# Recognizing a PqqD family chaperone with a minibinder

A tyrosine on a β-strand of the target, a PqqD family peptide modification chaperone, offers a binder both a backbone to pair with and an aromatic ring to pack against. The starting design, a 90-residue minibinder, meets it with a strand and a helix.

Target sequence: MSKFIMRHPDLLAVPMDGDLVMMSISQGRYYGINPVGAIIWETLQTPQTMEQLYQAVVAEFAVDAETCANDVQSFITQLLDAQIVQYA

Starting binder: LNFIIWWGDFDLSDLELEERRRLLELALEVLAEFWEFVREVREEGGEESYEEAFELFIEEAAEEEEEEVVRIARLFAPFFRGVFRYRRRQ

Structure prediction before any mutation:
Amino acid sequence: MSKFIMRHPDLLAVPMDGDLVMMSISQGRYYGINPVGAIIWETLQTPQTMEQLYQAVVAEFAVDAETCANDVQSFITQLLDAQIVQYA
Amino acid sequence: LNFIIWWGDFDLSDLELEERRRLLELALEVLAEFWEFVREVREEGGEESYEEAFELFIEEAAEEEEEEVVRIARLFAPFFRGVFRYRRRQ
Repeated sequence: MSKFIMRHPDLLAVPMDGDLVMMSISQGRYYGINPVGAIIWETLQTPQTMEQLYQAVVAEFAVDAETCANDVQSFITQLLDAQIVQYA
Repeated sequence: LNFIIWWGDFDLSDLELEERRRLLELALEVLAEFWEFVREVREEGGEESYEEAFELFIEEAAEEEEEEVVRIARLFAPFFRGVFRYRRRQ
């Protein structure tokens, strides 16, 4: 049974020349994410499995999933730890 | 692939969540206005650092009697400096 990842509901976000600037209302924190990471946030307009997030990165950057899998996994873990995203 | 995330904290713990939301929304609006100001400076050939541009932006807002913009820019100055630091590394 695959878990879905979704955006945390208390995030405000705006683009800034490809970067993403976000603020957590509940935590009182701000974040910046580079354009590579912004693809993940954009894909999460709807809940996604980890595999779907890998595929979105693959499609956008024309790389194979094996090449980027650890980097994507590590990044999603950071977003989970920071409560930018959550399991649905 | 190179995923980058940076972060910092606000000291807004004394505020109710609705007021916090309002202030954070304003901070993002002021950021957008400031970034437009930076683009305009660059289009005119200006070479000000982000910090110099920020001071000019605040000075202009003060001359125009935009009290809320000035207040928000000053209240969130650490956030703006974080954005500047990140952008300089790119």

That tyrosine is target Tyr30. The binder's strand runs alongside it, its N-terminal loop reaches the target's helices, and its first and third helices cover the sheet around target Met16, Val21 and Met23. All structures here are computed, and every change in binding is a model's assessment of the interface, not a measurement. Each trial applies script-chosen replacements to the running best binder, initially the starting design.

## 1. p.Asp9Val + p.Arg20Asp

Binder Asp9, on the strand, forms a salt bridge with target Arg29, while binder Arg20, in the first helix, hydrogen-bonds to the backbone of target Ile25 and Ser26. The replacements make predicted binding much weaker. No reliable pose emerges; losing both polar attachments may be responsible.

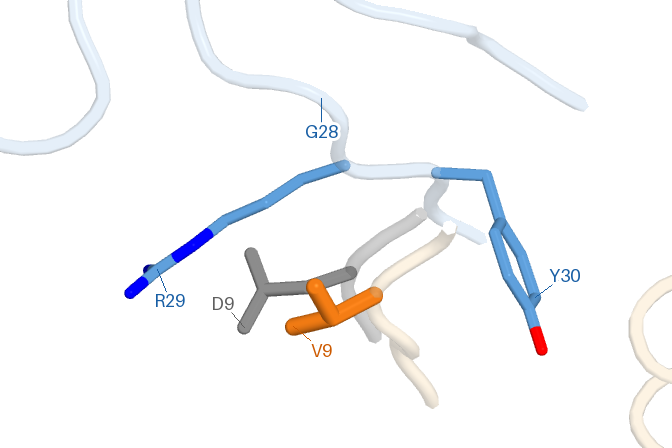
Position of p.Asp9Val near target Gly28, Arg29 and Tyr30, with the old side chain gray, the new one orange and target residues blue. Only one of the repeated predictions is pictured each time, with dashes for its possible hydrogen bonds; some don't hold up in repeat predictions, and the text doesn't count them.

## 2. p.Ile4Thr + p.Tyr86Leu

In the binder's N-terminal loop, Ile4 pairs its backbone with target Asn34; in its third helix, Tyr86 hydrogen-bonds to target Asp19. Predicted binding by the variant trails that of the running best. Thr4 adds a hydrogen bond to target Asn34, but Leu86 has no stable partner, and binder Trp35 and Arg39 lose their polar links to target Asp17. Those combined losses may outweigh the new bond.

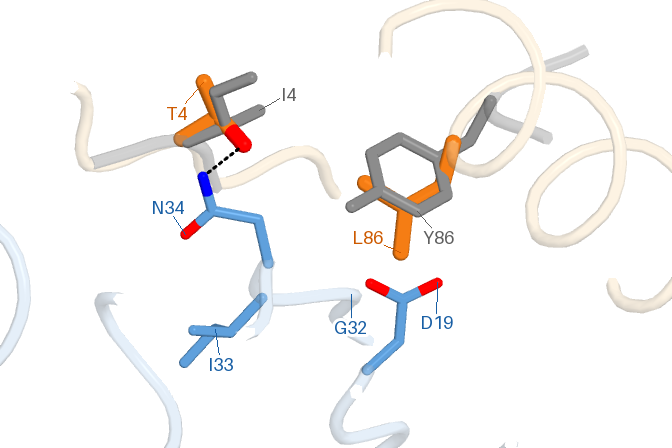
Replacements p.Ile4Thr + p.Tyr86Leu with target Asp19 and Asn34.

## 3. p.Ile5Val + p.Leu17Ala

Binder Ile5 rests against target Ile33 and Phe75, whereas binder Leu17, in the first helix, only grazes target Ile25 and Ser26. With both replacements applied, binding is predicted to be reduced. Val5 pairs its backbone with target Gly32 but gives up the hydrophobic partners, suggesting that valine is too short to reach them from the strand.

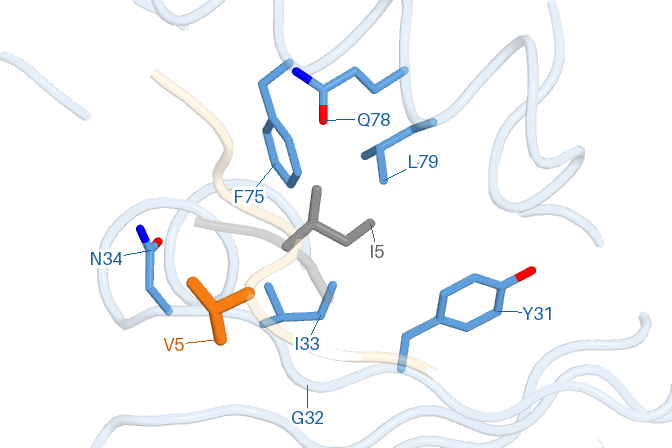
Replacement p.Ile5Val with target Gly32, Ile33 and Phe75.

## 4. p.Trp35Leu + p.Arg87Lys

The binder's helical residues Trp35 and Arg87 both touch target Met16. The tryptophan hydrogen-bonds to target Asp17; the arginine bonds to the Met16 backbone and pairs with target Asp17 and Asp19. For this variant, computed affinity falls relative to the running best. Lys87 keeps its salt bridges, but the hydrogen bonds disappear, as does the bridge from binder Arg39. Leucine's lack of a side-chain donor and lysine's less versatile tip could each contribute.

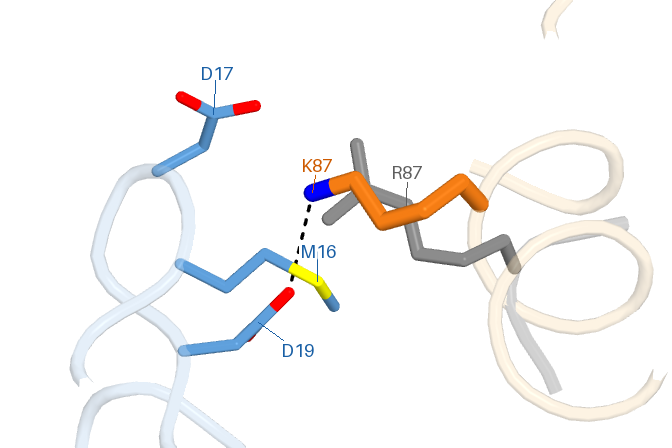
Replacement p.Arg87Lys beside target Met16, Asp17 and Asp19.

## 5. p.Pro78Gln + p.Phe79Tyr

In the binder's third helix, Pro78 skims target Tyr30, and Phe79 covers target Val21, Met23 and Tyr30. Following the replacements, modelled binding is reduced. Gln78 finds no lasting partner, and Tyr79 retains only Tyr30. The added hydroxyl is plausibly costly to bury on this nonpolar patch, although removing proline may also alter the helix.

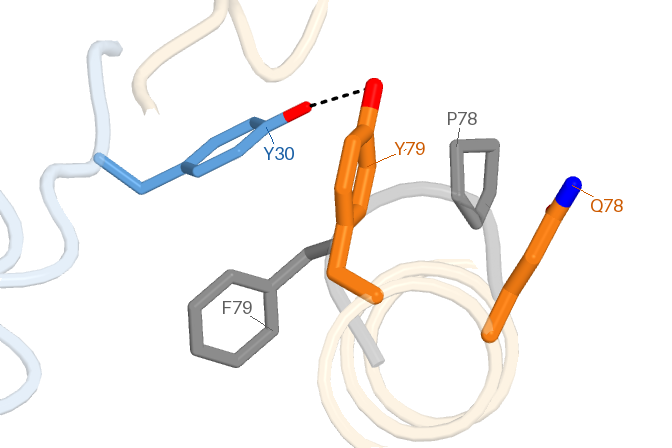
Replacements p.Pro78Gln + p.Phe79Tyr near target Tyr30, with the old binder superimposed on the new pose.

## 6. p.Ile4Tyr + p.Gly8Phe

Binder Ile4 and Gly8 make backbone hydrogen bonds with target Asn34 and Tyr30, respectively. Introducing the aromatic residues makes predicted binding much weaker. The backbone bonds survive, but packing is lost elsewhere, including that of binder Phe10 with target Met23 and binder Val83 with target Met16. Added bulk may shift the binder, though the contacts do not fully explain so large a drop.

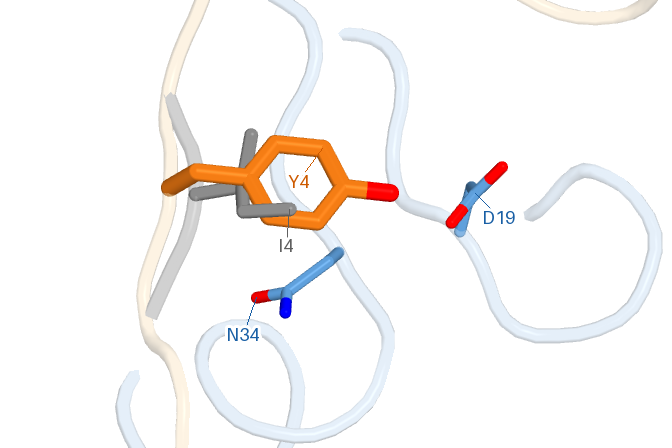
Replacement p.Ile4Tyr beside target Asp19 and Asn34.

## 7. p.Leu1Val + p.Phe79Lys

Binder Leu1 lies against Val36 and Phe61 of the target's helices, while binder Phe79 covers the patch around target Met23. Computed binding by the variant falls far behind that of the running best. Val1 merely brushes target Asp71, and Lys79 makes no persistent contact. A shorter side chain at one site and a charge at the other probably sacrifice hydrophobic burial at both.

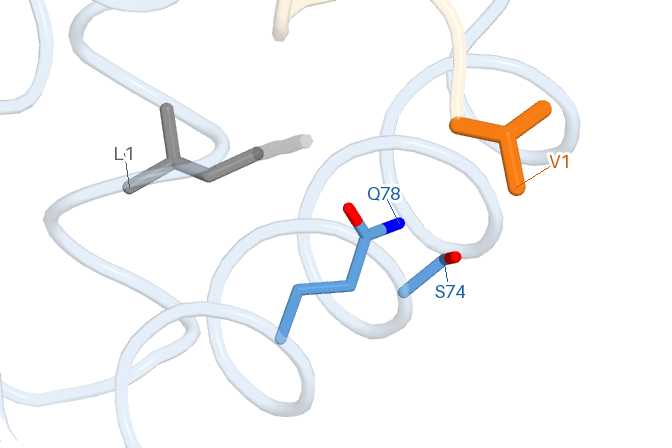
Replacement p.Leu1Val with target Ser74 and Gln78, the old binder overlaid on the new pose.

## 8. p.Trp7Tyr + p.Asp9Asn

On the binder's strand, Trp7 leans on target Tyr31, and Asp9 pairs with target Arg29. With these replacements applied, binding is expected to be reduced. Tyr7 still meets Tyr31, while Asn9 holds Arg29 by a hydrogen bond in place of a salt bridge. The missing charge is a likely cause, but the smaller ring may share the cost.

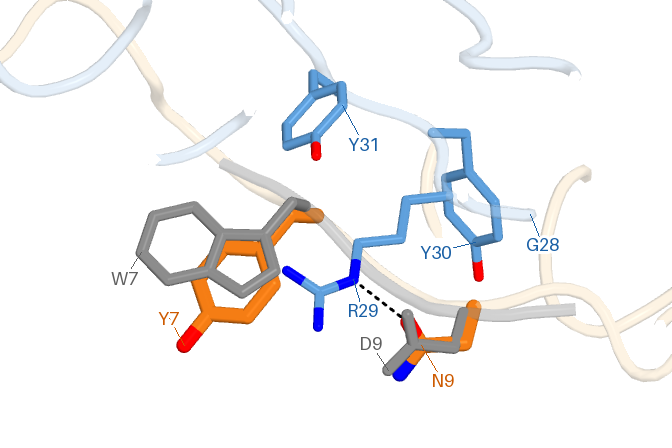
Replacements p.Trp7Tyr + p.Asp9Asn along target Gly28 to Tyr31.

## 9. p.Ala27Lys + p.Arg39Lys

In the binder's first helix, Ala27 touches target Met23, and Arg39 forms a salt bridge with target Asp17. For the double lysine variant, predicted affinity falls sharply. The binder cannot be placed with confidence. Because position 39 keeps its charge, a long, charged residue beside the target methionine seems the likelier difficulty.

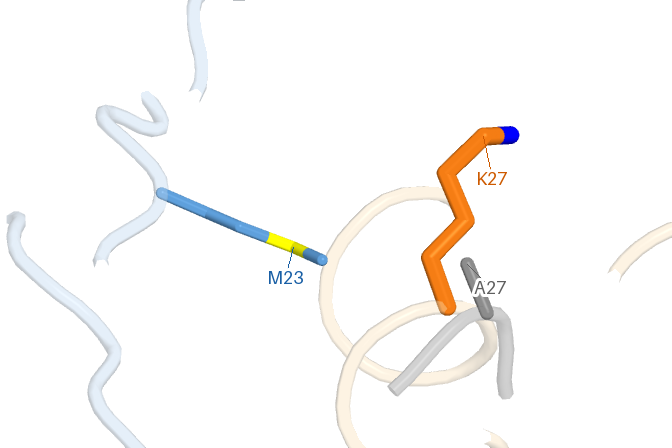
Replacement p.Ala27Lys next to target Met23.

## 10. p.Leu1Ile + p.Arg20Leu

Binder Leu1 contacts target Val36 and Phe61, and binder Arg20 reaches the backbone of target Ile25 and Ser26. Following the replacements, computed binding is greatly reduced. There is no dependable pose to interpret. Leucine cannot supply arginine's side-chain hydrogen bonds, and isoleucine's branching may fit the terminal site poorly, but the effects cannot be separated.

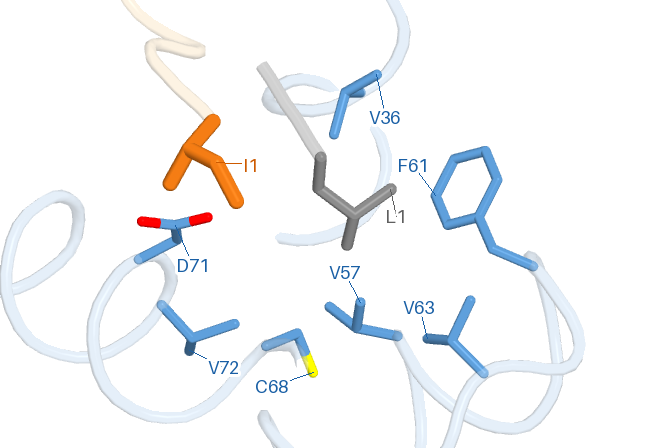
Replacement p.Leu1Ile near target Val36, Phe61 and Val63, with the variant superimposed on the earlier design's pose.

## 11. p.Trp6Tyr + p.Gly8Val

Binder Trp6 spans target Tyr30 to Gly32 and pairs its backbone with the latter; binder Gly8 pairs with target Tyr30. Replacing both makes modelled binding far weaker. No trustworthy complex results. As in trial 6, a side chain at position 8 may crowd the paired strands, and the smaller ring at position 6 could cover less surface.

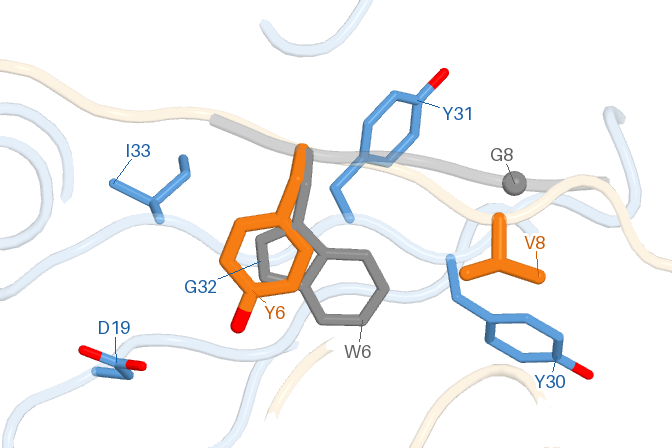
Replacements p.Trp6Tyr + p.Gly8Val with target Asp19 and Tyr30 to Ile33.

## 12. p.Leu28Pro + p.Tyr86Trp

Binder Leu28, in the first helix, nestles among target Leu12, Val14 and Met23, while binder Tyr86 meets target Asp19. Predicted binding by the variant trails that of the running best by a wide margin. Its placement is uncertain. Proline lacks the amide hydrogen a helix needs, so distortion at position 28 is a reasonable inference.

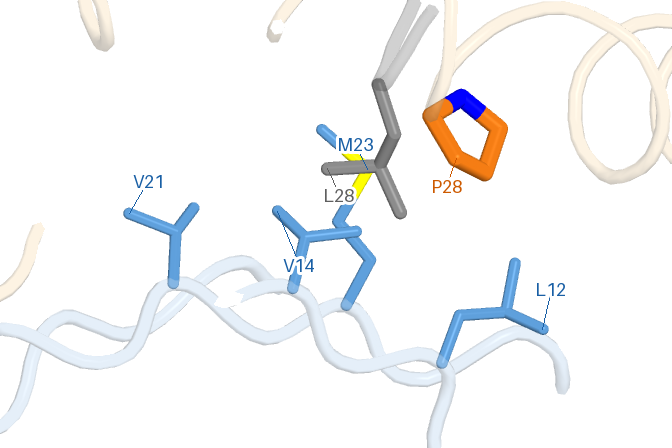
Replacement p.Leu28Pro with target Leu12, Val14, Val21 and Met23, the variant overlaid on the earlier design's pose.

## 13. p.Ile4Glu + p.Phe10Val

These loop positions flank the binder's strand: Ile4 pairs with target Asn34, and Phe10 touches target Met23 and Gly28 to Tyr30. With the replacements applied, binding is predicted to be enhanced, and both pass into the running best. Backbone pairing persists at each site. Val10 lets go of Met23, while binder Leu1, Ile5 and Leu12 gain contacts with target Val63, Tyr31 and Gly28, respectively. The segment may settle more closely, though neither replacement can be credited alone.

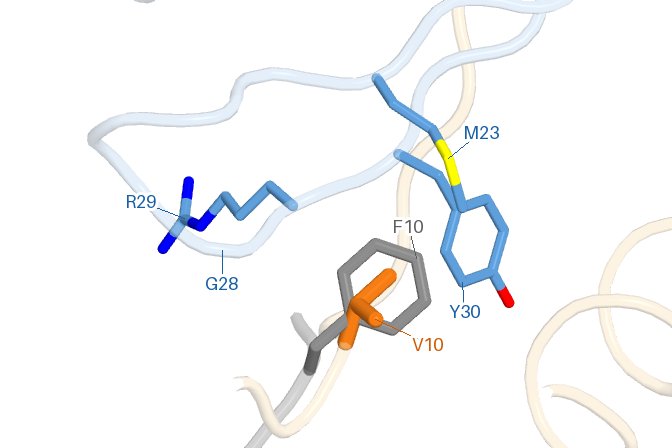
Replacement p.Phe10Val with target Met23, Gly28, Arg29 and Tyr30.

## 14. p.Leu28Thr + p.Phe79Ala

Binder Leu28 now covers target Leu12 to Val14 and Met23, and binder Phe79 covers target Val21, Met23 and Tyr30. For this variant, computed affinity falls steeply relative to the new running best. Thr28 keeps only target Leu12 and Val14, and Ala79 only Tyr30. The smaller side chains probably leave the hydrophobic face of the sheet poorly filled.

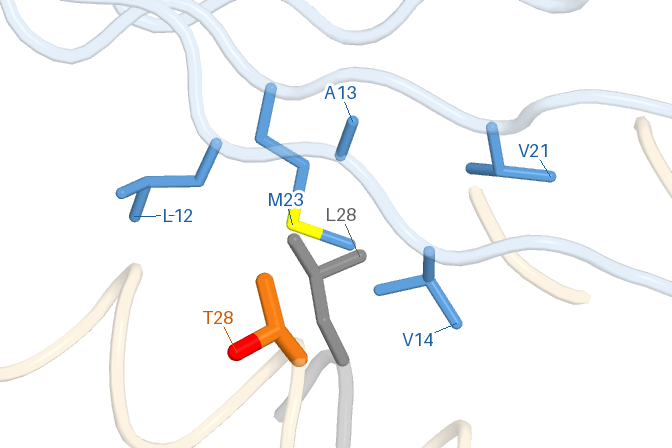
Replacement p.Leu28Thr with target Leu12 to Val14, Val21 and Met23.

## 15. p.Leu31Phe + p.Tyr86Trp

Binder Leu31, in the first helix, sits against target Met16 and Val21; binder Tyr86 rests on target Asp19. Following the replacements, predicted binding is reduced. Phe31 keeps the same partners, and Trp86 extends to target Met16 and Gly32 to Asn34, but binder Val10 and Leu12 lose packing with target Arg29 and Gly28. The larger rings may gain local contact at the expense of overall fit.

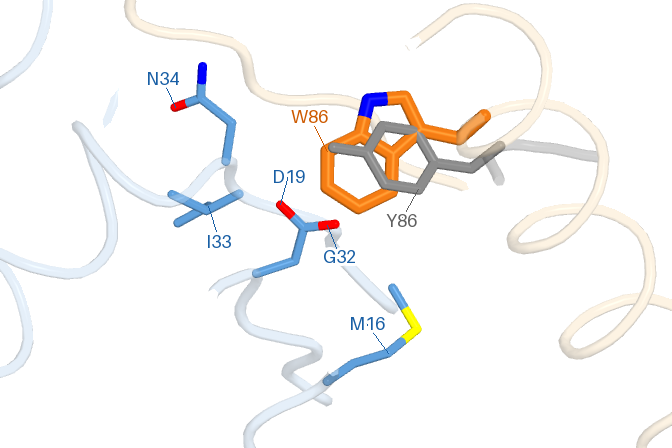
Replacement p.Tyr86Trp with target Met16, Asp19 and Gly32 to Asn34.

## 16. p.Ala27His + p.Arg87Lys

Binder Ala27 now scarcely reaches target Met23, while binder Arg87 touches target Met16 and pairs with target Asp17 and Asp19. The replacements make computed binding much weaker. His27 packs against Met23 and Lys87 keeps the arginine's partners, yet binder Ile5, Val10 and Arg21 lose contacts. Crowding at position 27 would fit trial 9, and a cost for lysine at 87 would fit trial 4.

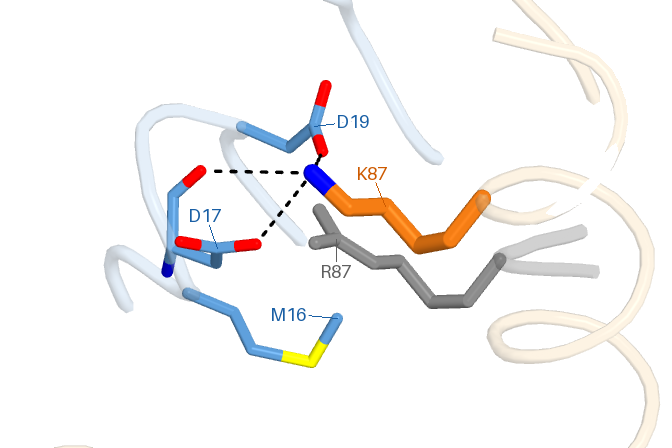
Replacement p.Arg87Lys among target Met16, Asp17 and Asp19.

## 17. p.Leu24Ile + p.Tyr86Arg

Binder Leu24, in the first helix, contacts target Met23 and Ile25, and binder Tyr86 lies against target Asp19. Predicted binding by the variant surpasses that of the running best, and both replacements are kept. Ile24 additionally reaches target Leu12, whereas Arg86 has no consistent partner. Broader hydrophobic packing may help, as may positive charge near the target's aspartates, but neither is tested alone.

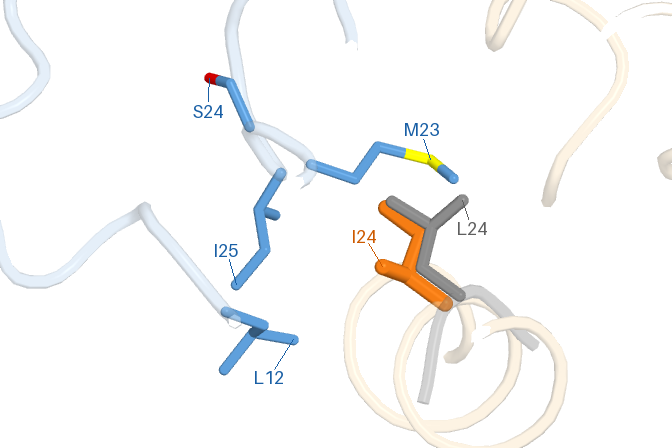
Replacement p.Leu24Ile with target Leu12, Met23, Ser24 and Ile25.

## What the target asks of a binder

The overall best design carries p.Ile4Glu + p.Phe10Val + p.Leu24Ile + p.Tyr86Arg. Its interface is modelled with confidence, and its predicted binding is far stronger than that of the starting design.

Final binder: LNFEIWWGDVDLSDLELEERRRLIELALEVLAEFWEFVREVREEGGEESYEEAFELFIEEAAEEEEEEVVRIARLFAPFFRGVFRRRRRQ

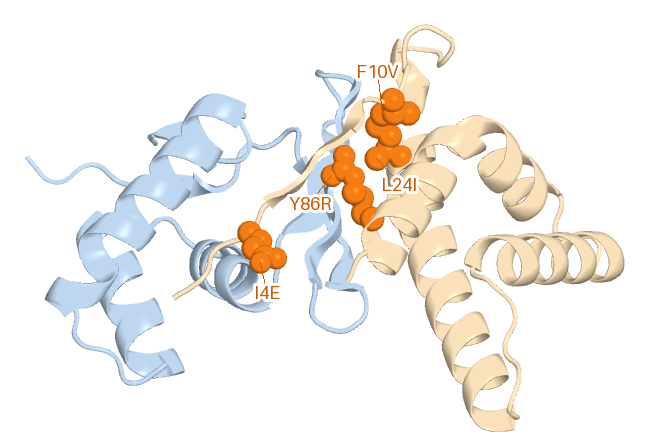
The whole final complex, with the target pale blue, the binder pale orange and side chains that differ from the start as orange spheres.

The predictions favor a binder whose backbone pairs with target Asn34, Gly32, Tyr30 and Gly28 through positions 4, 6, 8 and 10. Along this binder segment they prefer glutamate at 4, isoleucine at 5, tryptophans at 6 and 7, glycine at 8, valine at 10, and an aspartate at 9 facing target Arg29. Binder Leu1 and Phe3 supply hydrophobic packing against the target's helices.

Over the target's nonpolar sheet, the favored arrangement uses binder Ile24, Leu28, Leu31 and Phe79, with a small residue at 27. At its edge, binder Trp35 covers target Met16, and binder Arg87 pairs with target Asp17 and Asp19. Binder position 86 need not make a direct contact.

Since the replacements come in pairs, individual preferences remain inferences. With that limit, the predictions argue against bulk at binder positions 8 and 27, proline or threonine at 28, small or polar residues at 79, removing the charge at 9, and giving up arginine at 20 or 87.